# Design review: a minibinder against ApaG

The binder covered a surface of the bacterial protein ApaG made mostly of β-strands, along with a short helix and a loop. This surface offered a mix of aromatic, aliphatic and charged side chains.

Target sequence: MSDCTTRGVRIQVAPAFHPERSDPGRQQWFFSYTVTVSNVGAAPVRLVSRHWIITDGSGHVEHVRGPGVVGEQPRLEPGASFEYTSFCHLPTPFGGMHGSYGMVRDDGERFDAQIDPFVLEDPSQVN

Starting design, a helical minibinder of 65 residues: MSEEEYDEFISLVIEILRRYEKNGKMDDEMRDLFRQILEAYEAGDYERVDEAIDRLFDEYGNELA

Backbone model:
């Protein structure tokens, strides 16, 4: 679980492991994560880009950047939330993700809303 | 893994792809893979579902992340 608020934008992430799509014999571990982006501030904001930093259990790091999330650049009025689920696979039974969403206010000001680190893990491989 | 957990995973993939379709963000290849997933799932052909999902993540994993 991850929960972080940056300048009135709250980012919550709930990861899950999917053994049905994973194959340890092929070094393939599948995870999903559900993100809730909430505007707990007083002014509107729009999510325009994403940056994920993904670390596997060997220490290999991959960066993923793109416009928006799930094909959208949602605009959030004060009190609004946007929720989506996506996927990540790793060549190891554990790893981590963190990053940021690029945000824009109506006056053109930009800032990054932080995504606090969370663990991706196969619970059968813990210990 | 139980058949219920597998069906939940496939339903989640379908839900995400429907969002891309609704937002006009599918190219022709992604749409073709989506159709293949839907057809294979309706037919109960889980090997074909897995193959199509594997191709989906091979080609679109970064965009789906």
């Amino acid at each position: 679980m991850s929960d972080c608020t940056t300048r009135g934008v709250r980012i919550q992430v709930a990861p899950a492991f999917h053994p049905e799509r994973s194959d340890p014999g092929r070094q393939q571990w599948f995870f999903s994560y559900t993100v809730t982006v909430s505007n707990v501030g007083a002014a509107p904001v729009r999510l325009v880009s994403r940056h994920w930093i993904i670390t596997d259990g060997s220490g290999h790091v991959e960066h993923v950047r793109g416009p928006g999330v799930v094909g959208e650049q949602p605009r959030l009025e004060p009190g609004a939330s946007f929720e989506y689920t996506s996927f990540c696979h790793l060549p190891t039974p554990f790893g981590g993700m963190h990053g940021s969403y690029g945000m824009v206010r109506d006056d053109g000001e930009r800032f990054d809303a932080q995504i606090d680190p969370f663990v991706l893990e196969d619970p059968s491989q813990v210990n | 893994m139980s058949e219920e957990e597998y069906d939940e995973f496939i339903s989640l993939v379908i839900e995400i792809l429907r969002r891309y379709e609704k937002n006009g963000k599918m190219d022709d290849e992604m749409r073709d893979l989506f159709r293949q997933i839907l057809e294979a799932y309706e037919a109960g052909d889980y090997e074909r579902v897995d193959e199509a999902i594997d191709r989906l993540f091979d080609e679109y994993g970064n965009e789906l992340a």

All structures were computed, and every outcome came from comparing predicted interfaces rather than from measurement.

## E5Q

After E5Q, the predicted interface was plausibly as stable as before, so the starting design stayed. Binder Glu5, in helix 1, had sat near the like charge of target Glu20. Glutamine only grazed that residue, and the result suggested the repulsion had cost little.

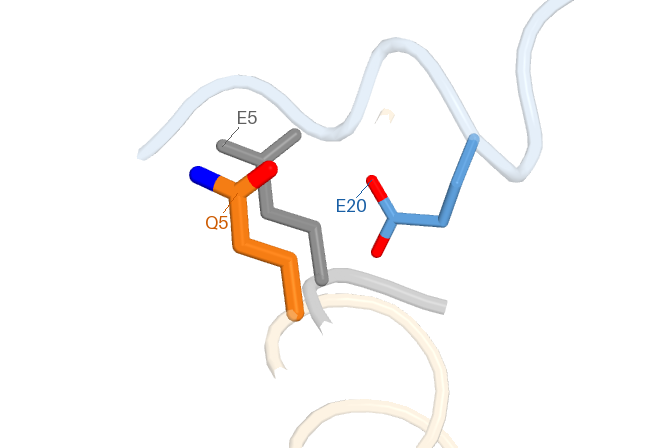
E5Q beside target Glu20, with the old side chain gray, the new one orange and the target blue. Here and below, any dashes link polar atoms that lie close in one sampled model; some don't hold up in repeat predictions, and the text doesn't count them.

## V13S, D54Y, N62E and A65I

With V13S, D54Y, N62E and A65I, the binder was predicted to hold on more loosely than the starting design, and the variant was dropped. It could not be placed reliably. Losing binder Val13's packing against target Phe87, or binder Asp54's salt bridge to target Arg21, may have contributed.

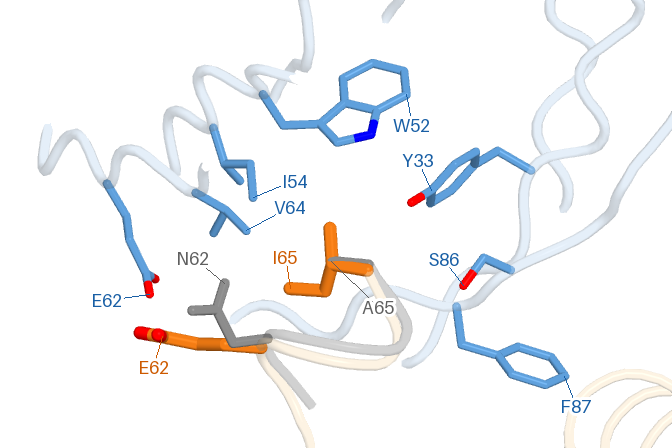
A65I and N62E with target Trp52, Ile54, Glu62 and Val64.

## E5N and L64Y

E5N and L64Y left predicted binding about unchanged and were not kept. Binder Asn5 only brushed target Glu20. Binder Tyr64 retained leucine's backbone hydrogen bond to target Ser86, a bond that required no particular side chain.

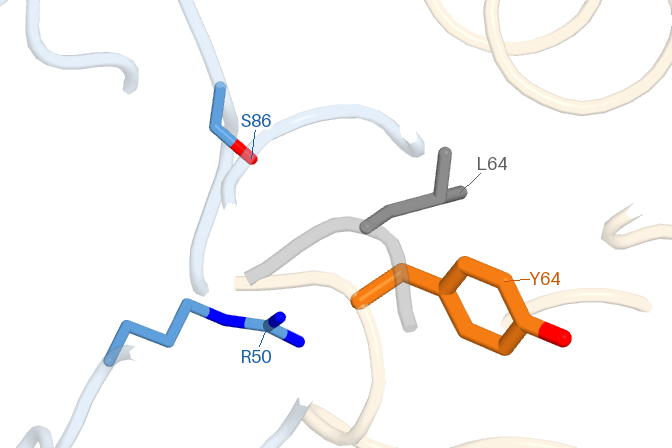
L64Y with target Arg50 and Ser86.

## I16N, N23T, K25L and I53E

When I16N, N23T, K25L and I53E modified the binder, its computed affinity held about steady, and none was kept. Binder position 16 traded packing against target Thr85 and Phe87 for a hydrogen bond to the Thr85 backbone. Position 23 lost its hydrogen bond to target Glu72, while binder Glu53 gained a salt bridge to target Arg21. Gains and losses may have cancelled.

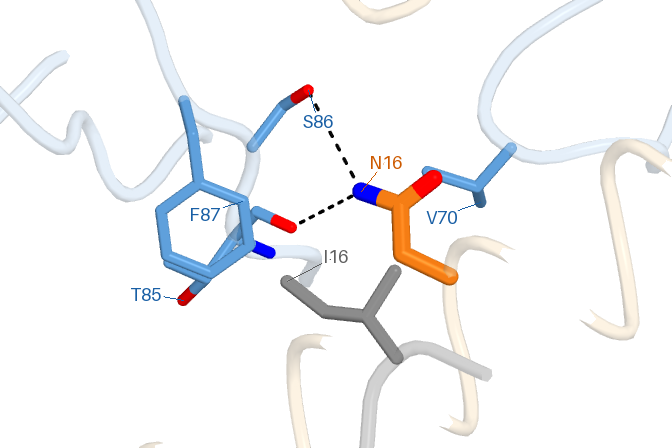
I16N with target Val70, Thr85, Ser86 and Phe87.

## M1D, F9Y, Y20F and A65V

The modelled effect of M1D, F9Y, Y20F and A65V was favorable for binding, making this the best design so far. Binder Tyr9 stayed against target His18 and Phe87 and added a hydrogen bond to target Arg21. At the binder's C-terminus, Val65 reached target Trp52, which alanine had not. Binder Phe20 kept tyrosine's loop contacts, while Asp1 lost methionine's contacts with the target helix. The added hydrogen bond and nonpolar packing may have helped, though no mutation was isolated.

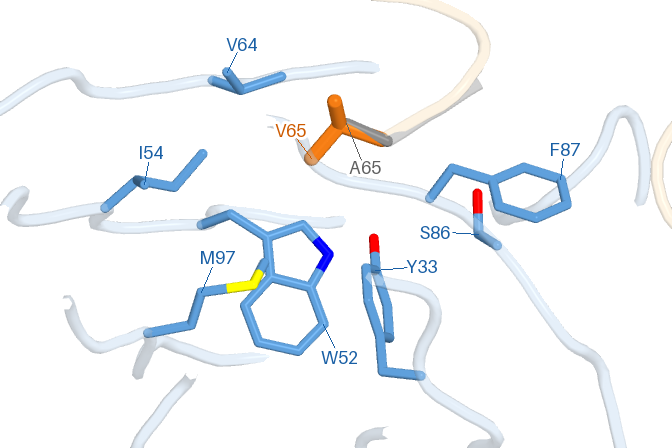
A65V with target Tyr33, Trp52, Ile54 and Val64.

## S2G, Y9E, L64H and V65M

After S2G, Y9E, L64H and V65M, the interface was predicted to be far less stable than in the best design so far. The variant had no dependable placement and was discarded. One plausible cause was replacing binder Tyr9's ring with a charge beside target Phe87.

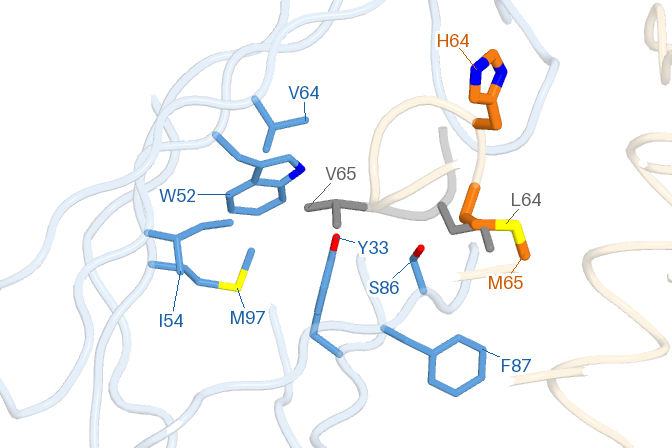
V65M and L64H, laid onto the earlier design's pose, with target Trp52, Val64 and Ser86.

## F57V and N62Y

With F57V and N62Y, the binder was expected to grip far more loosely, and neither was kept. Its position on the target became uncertain. In helix 3, valine may have been too short to replace Phe57 against target Phe30 and Phe87, or tyrosine too bulky near target Val64.

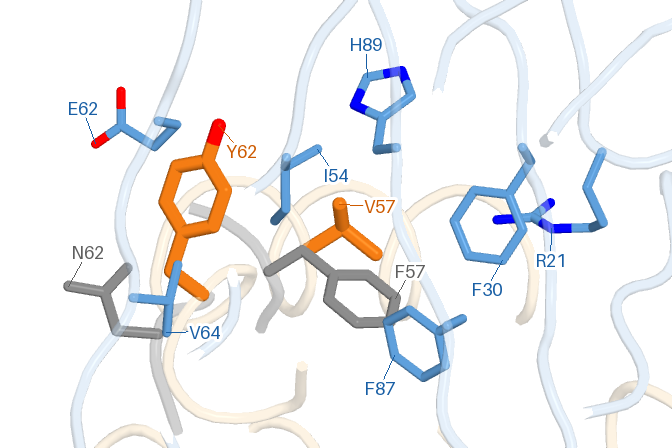
N62Y and F57V with target Phe30, Val64 and Phe87.

## Y6F, I53R, E63K and L64R

Under Y6F, I53R, E63K and L64R, predicted binding deteriorated sharply, and the set was dropped. No trustworthy pose emerged. Three mutations added positive charge, so repulsion was a possibility: binder position 53 had touched target Arg21, and position 63 had lain near target Arg50.

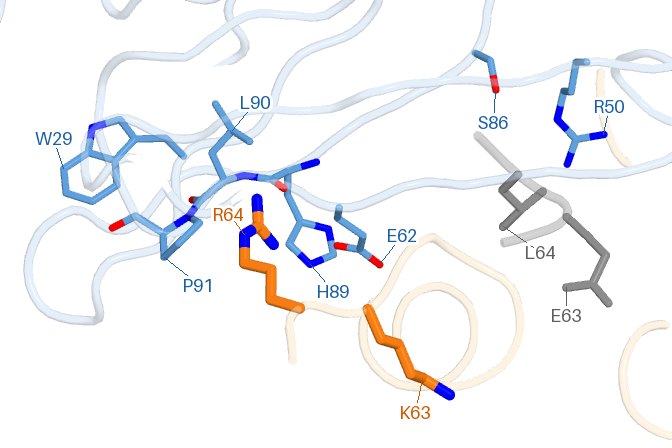
L64R and E63K, laid onto the earlier design's pose, with target Arg50, Ser86 and His89.

## N23A

With N23A alone, computed affinity rose greatly, and the variant became the best design so far. Binder Asn23, at the end of helix 1, had hydrogen-bonded to the backbone of target Gly71 and touched target Glu72. Alanine simply rested against Gly71. Nearby, binder Ile16 gained contact with target Ser86, and binder Arg19 with target Tyr84. The small, helix-favoring side chain perhaps let the helix settle better against the target.

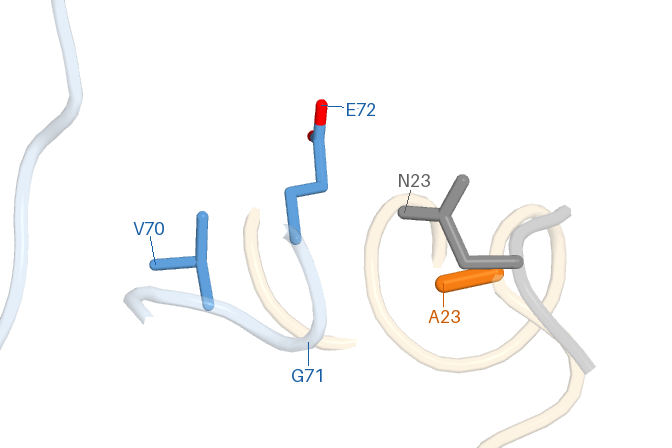
N23A with target Val70, Gly71 and Glu72.

## E15D, F20I, I53L and N62E

The predicted effect of E15D, F20I, I53L and N62E was unfavorable for binding, and they were not carried forward. Binder Ile20 still touched target Val70 but no longer Gly71, and binder Glu62 sat near the like charge of the target's own Glu62. Either could have mattered. Binder Leu53 kept its contact with target Arg21, and position 15 stayed off the interface.

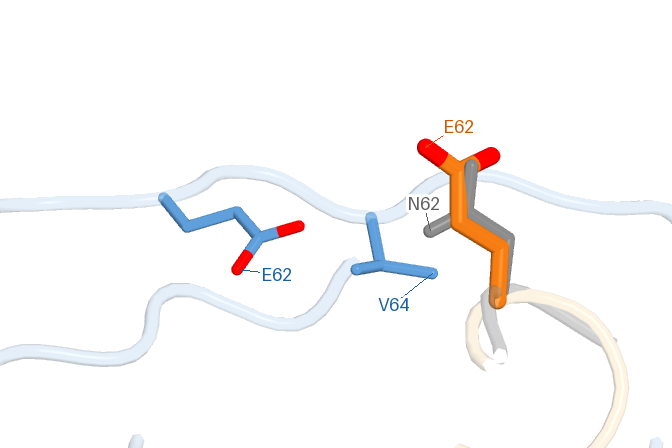
N62E with target Glu62 and Val64.

## L12V

After L12V, the modelled interface was far less stable, so leucine stayed. Binder Val12 still touched target Thr85 and Phe87, but other contacts shifted: the binder lost packing against target His18, Tyr84 and Ser86 while gaining it against Phe30. The shorter, β-branched side chain may have reseated helix 1, although the contacts did not fully explain so large a loss.

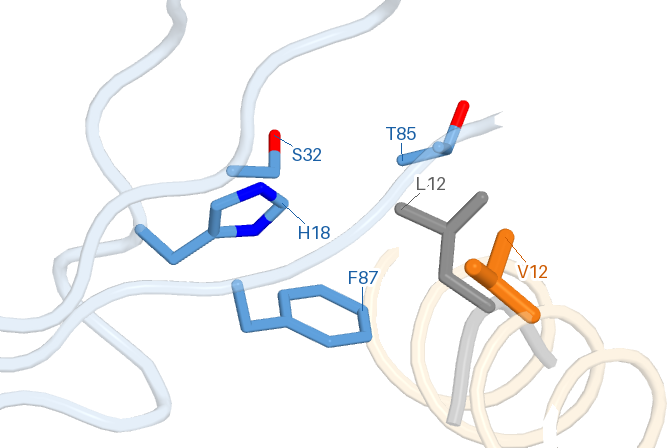
L12V with target His18, Ser32, Thr85 and Phe87.

## F20I

With F20I alone, the binder was predicted to hold on far more loosely, and phenylalanine was retained. The variant could not be positioned with confidence. Binder Phe20 had lain across target Val70 and Gly71, as tyrosine had earlier, suggesting that a flat ring suited the exposed glycine backbone better than a branched chain.

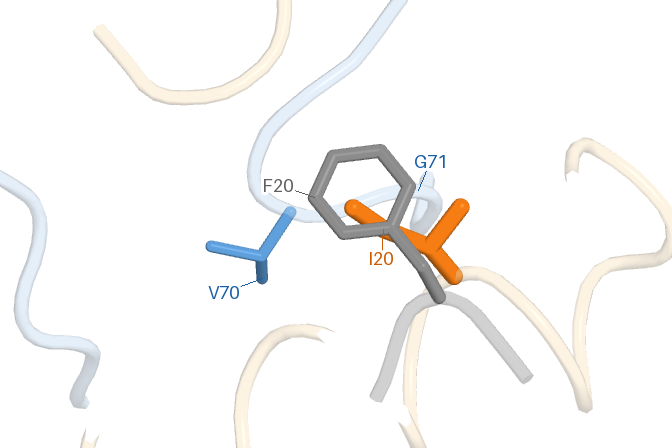
F20I with target Val70 and Gly71.

## I16A and K25Q

With I16A and K25Q, predicted binding improved over the best design so far, and both were carried forward. Binder Ile16 had pressed against target Val70, Ser86 and Phe87, whereas alanine only skimmed Thr85 and Phe87. In the binder's loop, Gln25 touched target Gly71 as lysine had. The contacts did not explain the gain.

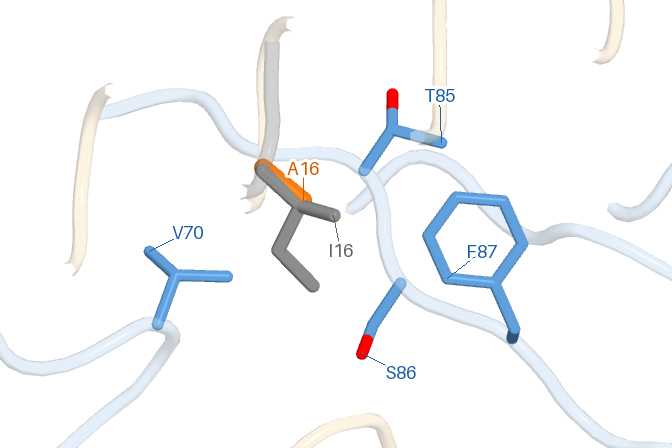
I16A with target Val70, Thr85, Ser86 and Phe87.

## Y6F, D50N, I53L and E59K

When Y6F, D50N, I53L and E59K were introduced, computed affinity rose, giving a new best design so far. Binder Phe6 still lay against target Glu20 and Arg21, and binder Leu53 against Arg21. Binder Asn50 made a hydrogen bond to that arginine in place of a salt bridge, and Lys59 had no lasting target contact. Nothing in these contacts clearly accounted for the improvement.

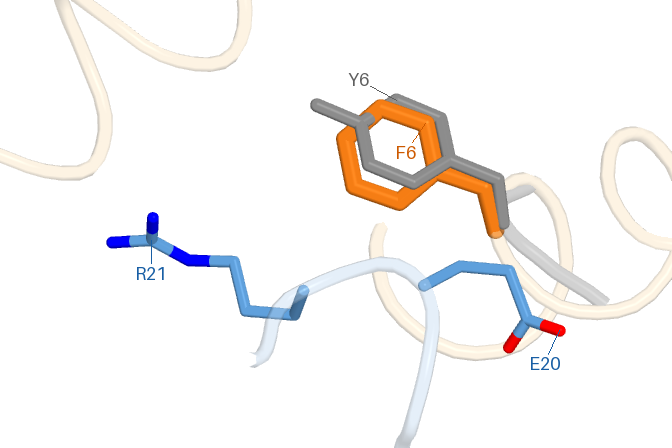
Y6F with target Glu20 and Arg21.

## D32S and N62E

The modelled effect of D32S and N62E was roughly neutral for binding, and neither was kept. Binder position 32, in helix 2, lay off the interface. Binder Glu62 preserved the backbone hydrogen bond to target Arg50 and the contact with target Val64, so nearness to target Glu62 appeared tolerable here.

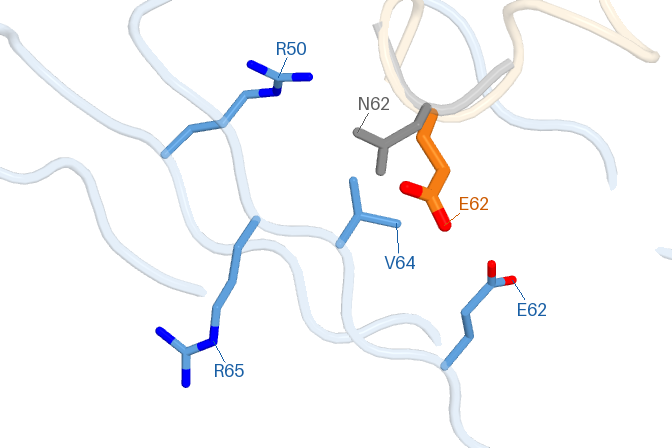
N62E with target Arg50, Glu62, Val64 and Arg65.

## R19S, N50Q, E63S and L64M

After R19S, N50Q, E63S and L64M, the predicted interface was far less stable. The variant lacked a reliable pose and was dropped. Binder Arg19 had formed a salt bridge with target Glu72, hydrogen-bonded to the backbone of target Glu83, and lain against target Val70 and Tyr84. Serine probably could not replace these contacts, though its share of the loss was not isolated.

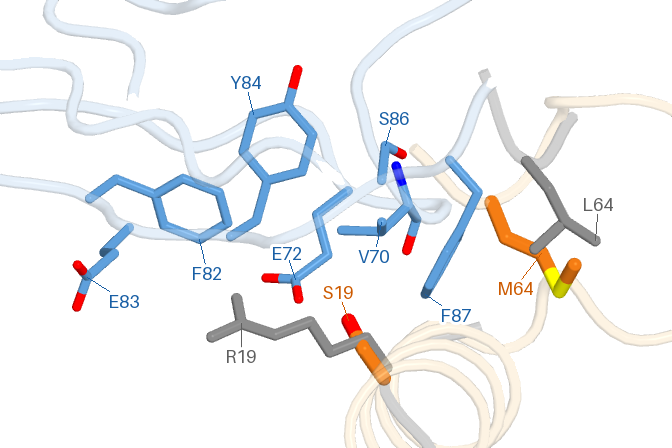
R19S and L64M, laid onto the earlier design's pose, with target Glu72, Glu83, Tyr84 and Ser86.

## Y9Q, L12V, Q25T and V65Q

With Y9Q, L12V, Q25T and V65Q, the binder was expected to hold on far more loosely, and the variant was set aside. Its placement was unresolved. L12V had already been costly alone, and polar glutamines may also have weakened packing against target Phe87 and Trp52.

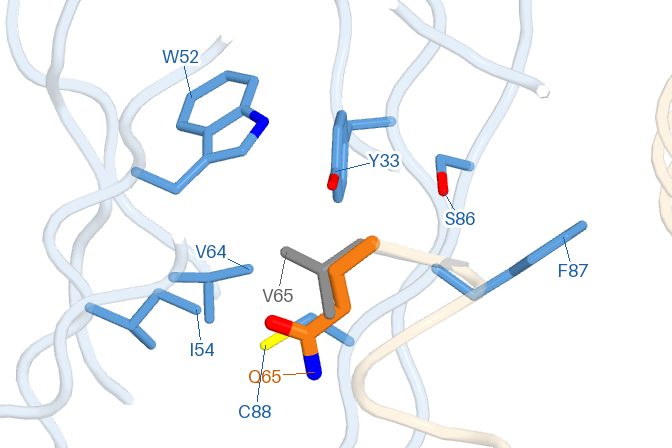
V65Q with target Trp52, Ile54, Val64 and Phe87.

## The final design

The best design overall carried M1D, Y6F, F9Y, I16A, Y20F, N23A, K25Q, D50N, I53L, E59K and A65V. Its interface was modelled with confidence, and its predicted binding was far better than the starting design's.

Final sequence: DSEEEFDEYISLVIEALRRFEKAGQMDDEMRDLFRQILEAYEAGDYERVNEALDRLFDKYGNELV

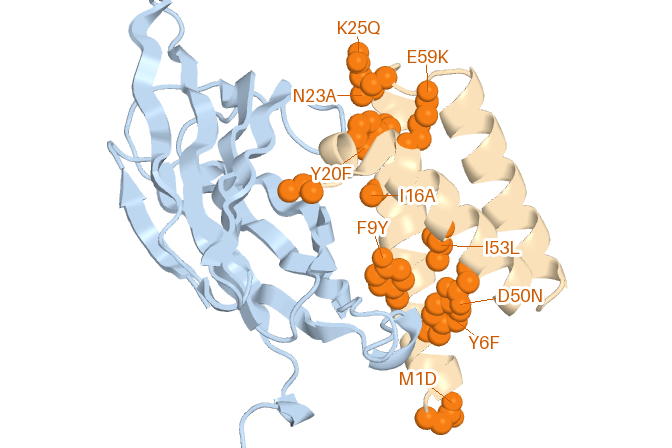
The whole final complex, with the target pale blue, the binder pale orange and side chains that differ from the start as orange spheres.

## What ApaG wanted from a binder

The predictions favored nonpolar and aromatic cover for target Phe87, supplied by binder Tyr9, Leu12, Val13 and Phe57, with alanine sufficient at position 16. Against the target loop from Val70 to Glu72, they favored binder arginine at 19, an aromatic ring at 20 and alanine at 23. The evidence was firmest at positions 12, 20 and 23, where single mutations had large effects.

Target Arg21 was enclosed by binder Phe6, Tyr9 and Leu53, with Asn50 and Asp54 as polar partners. The binder's tail made backbone hydrogen bonds to target Arg50, Ser86 and Phe87, tolerated some substitution at positions 62 and 64, and ended in a nonpolar valine against target Trp52.

The predictions disfavored β-branched replacements for binder Leu12 and Phe20. Less certainly, because the mutations came in groups, they also disfavored removing the rings at binder positions 9 and 57, shortening Arg19, and adding positive charge near target Arg21 and Arg50.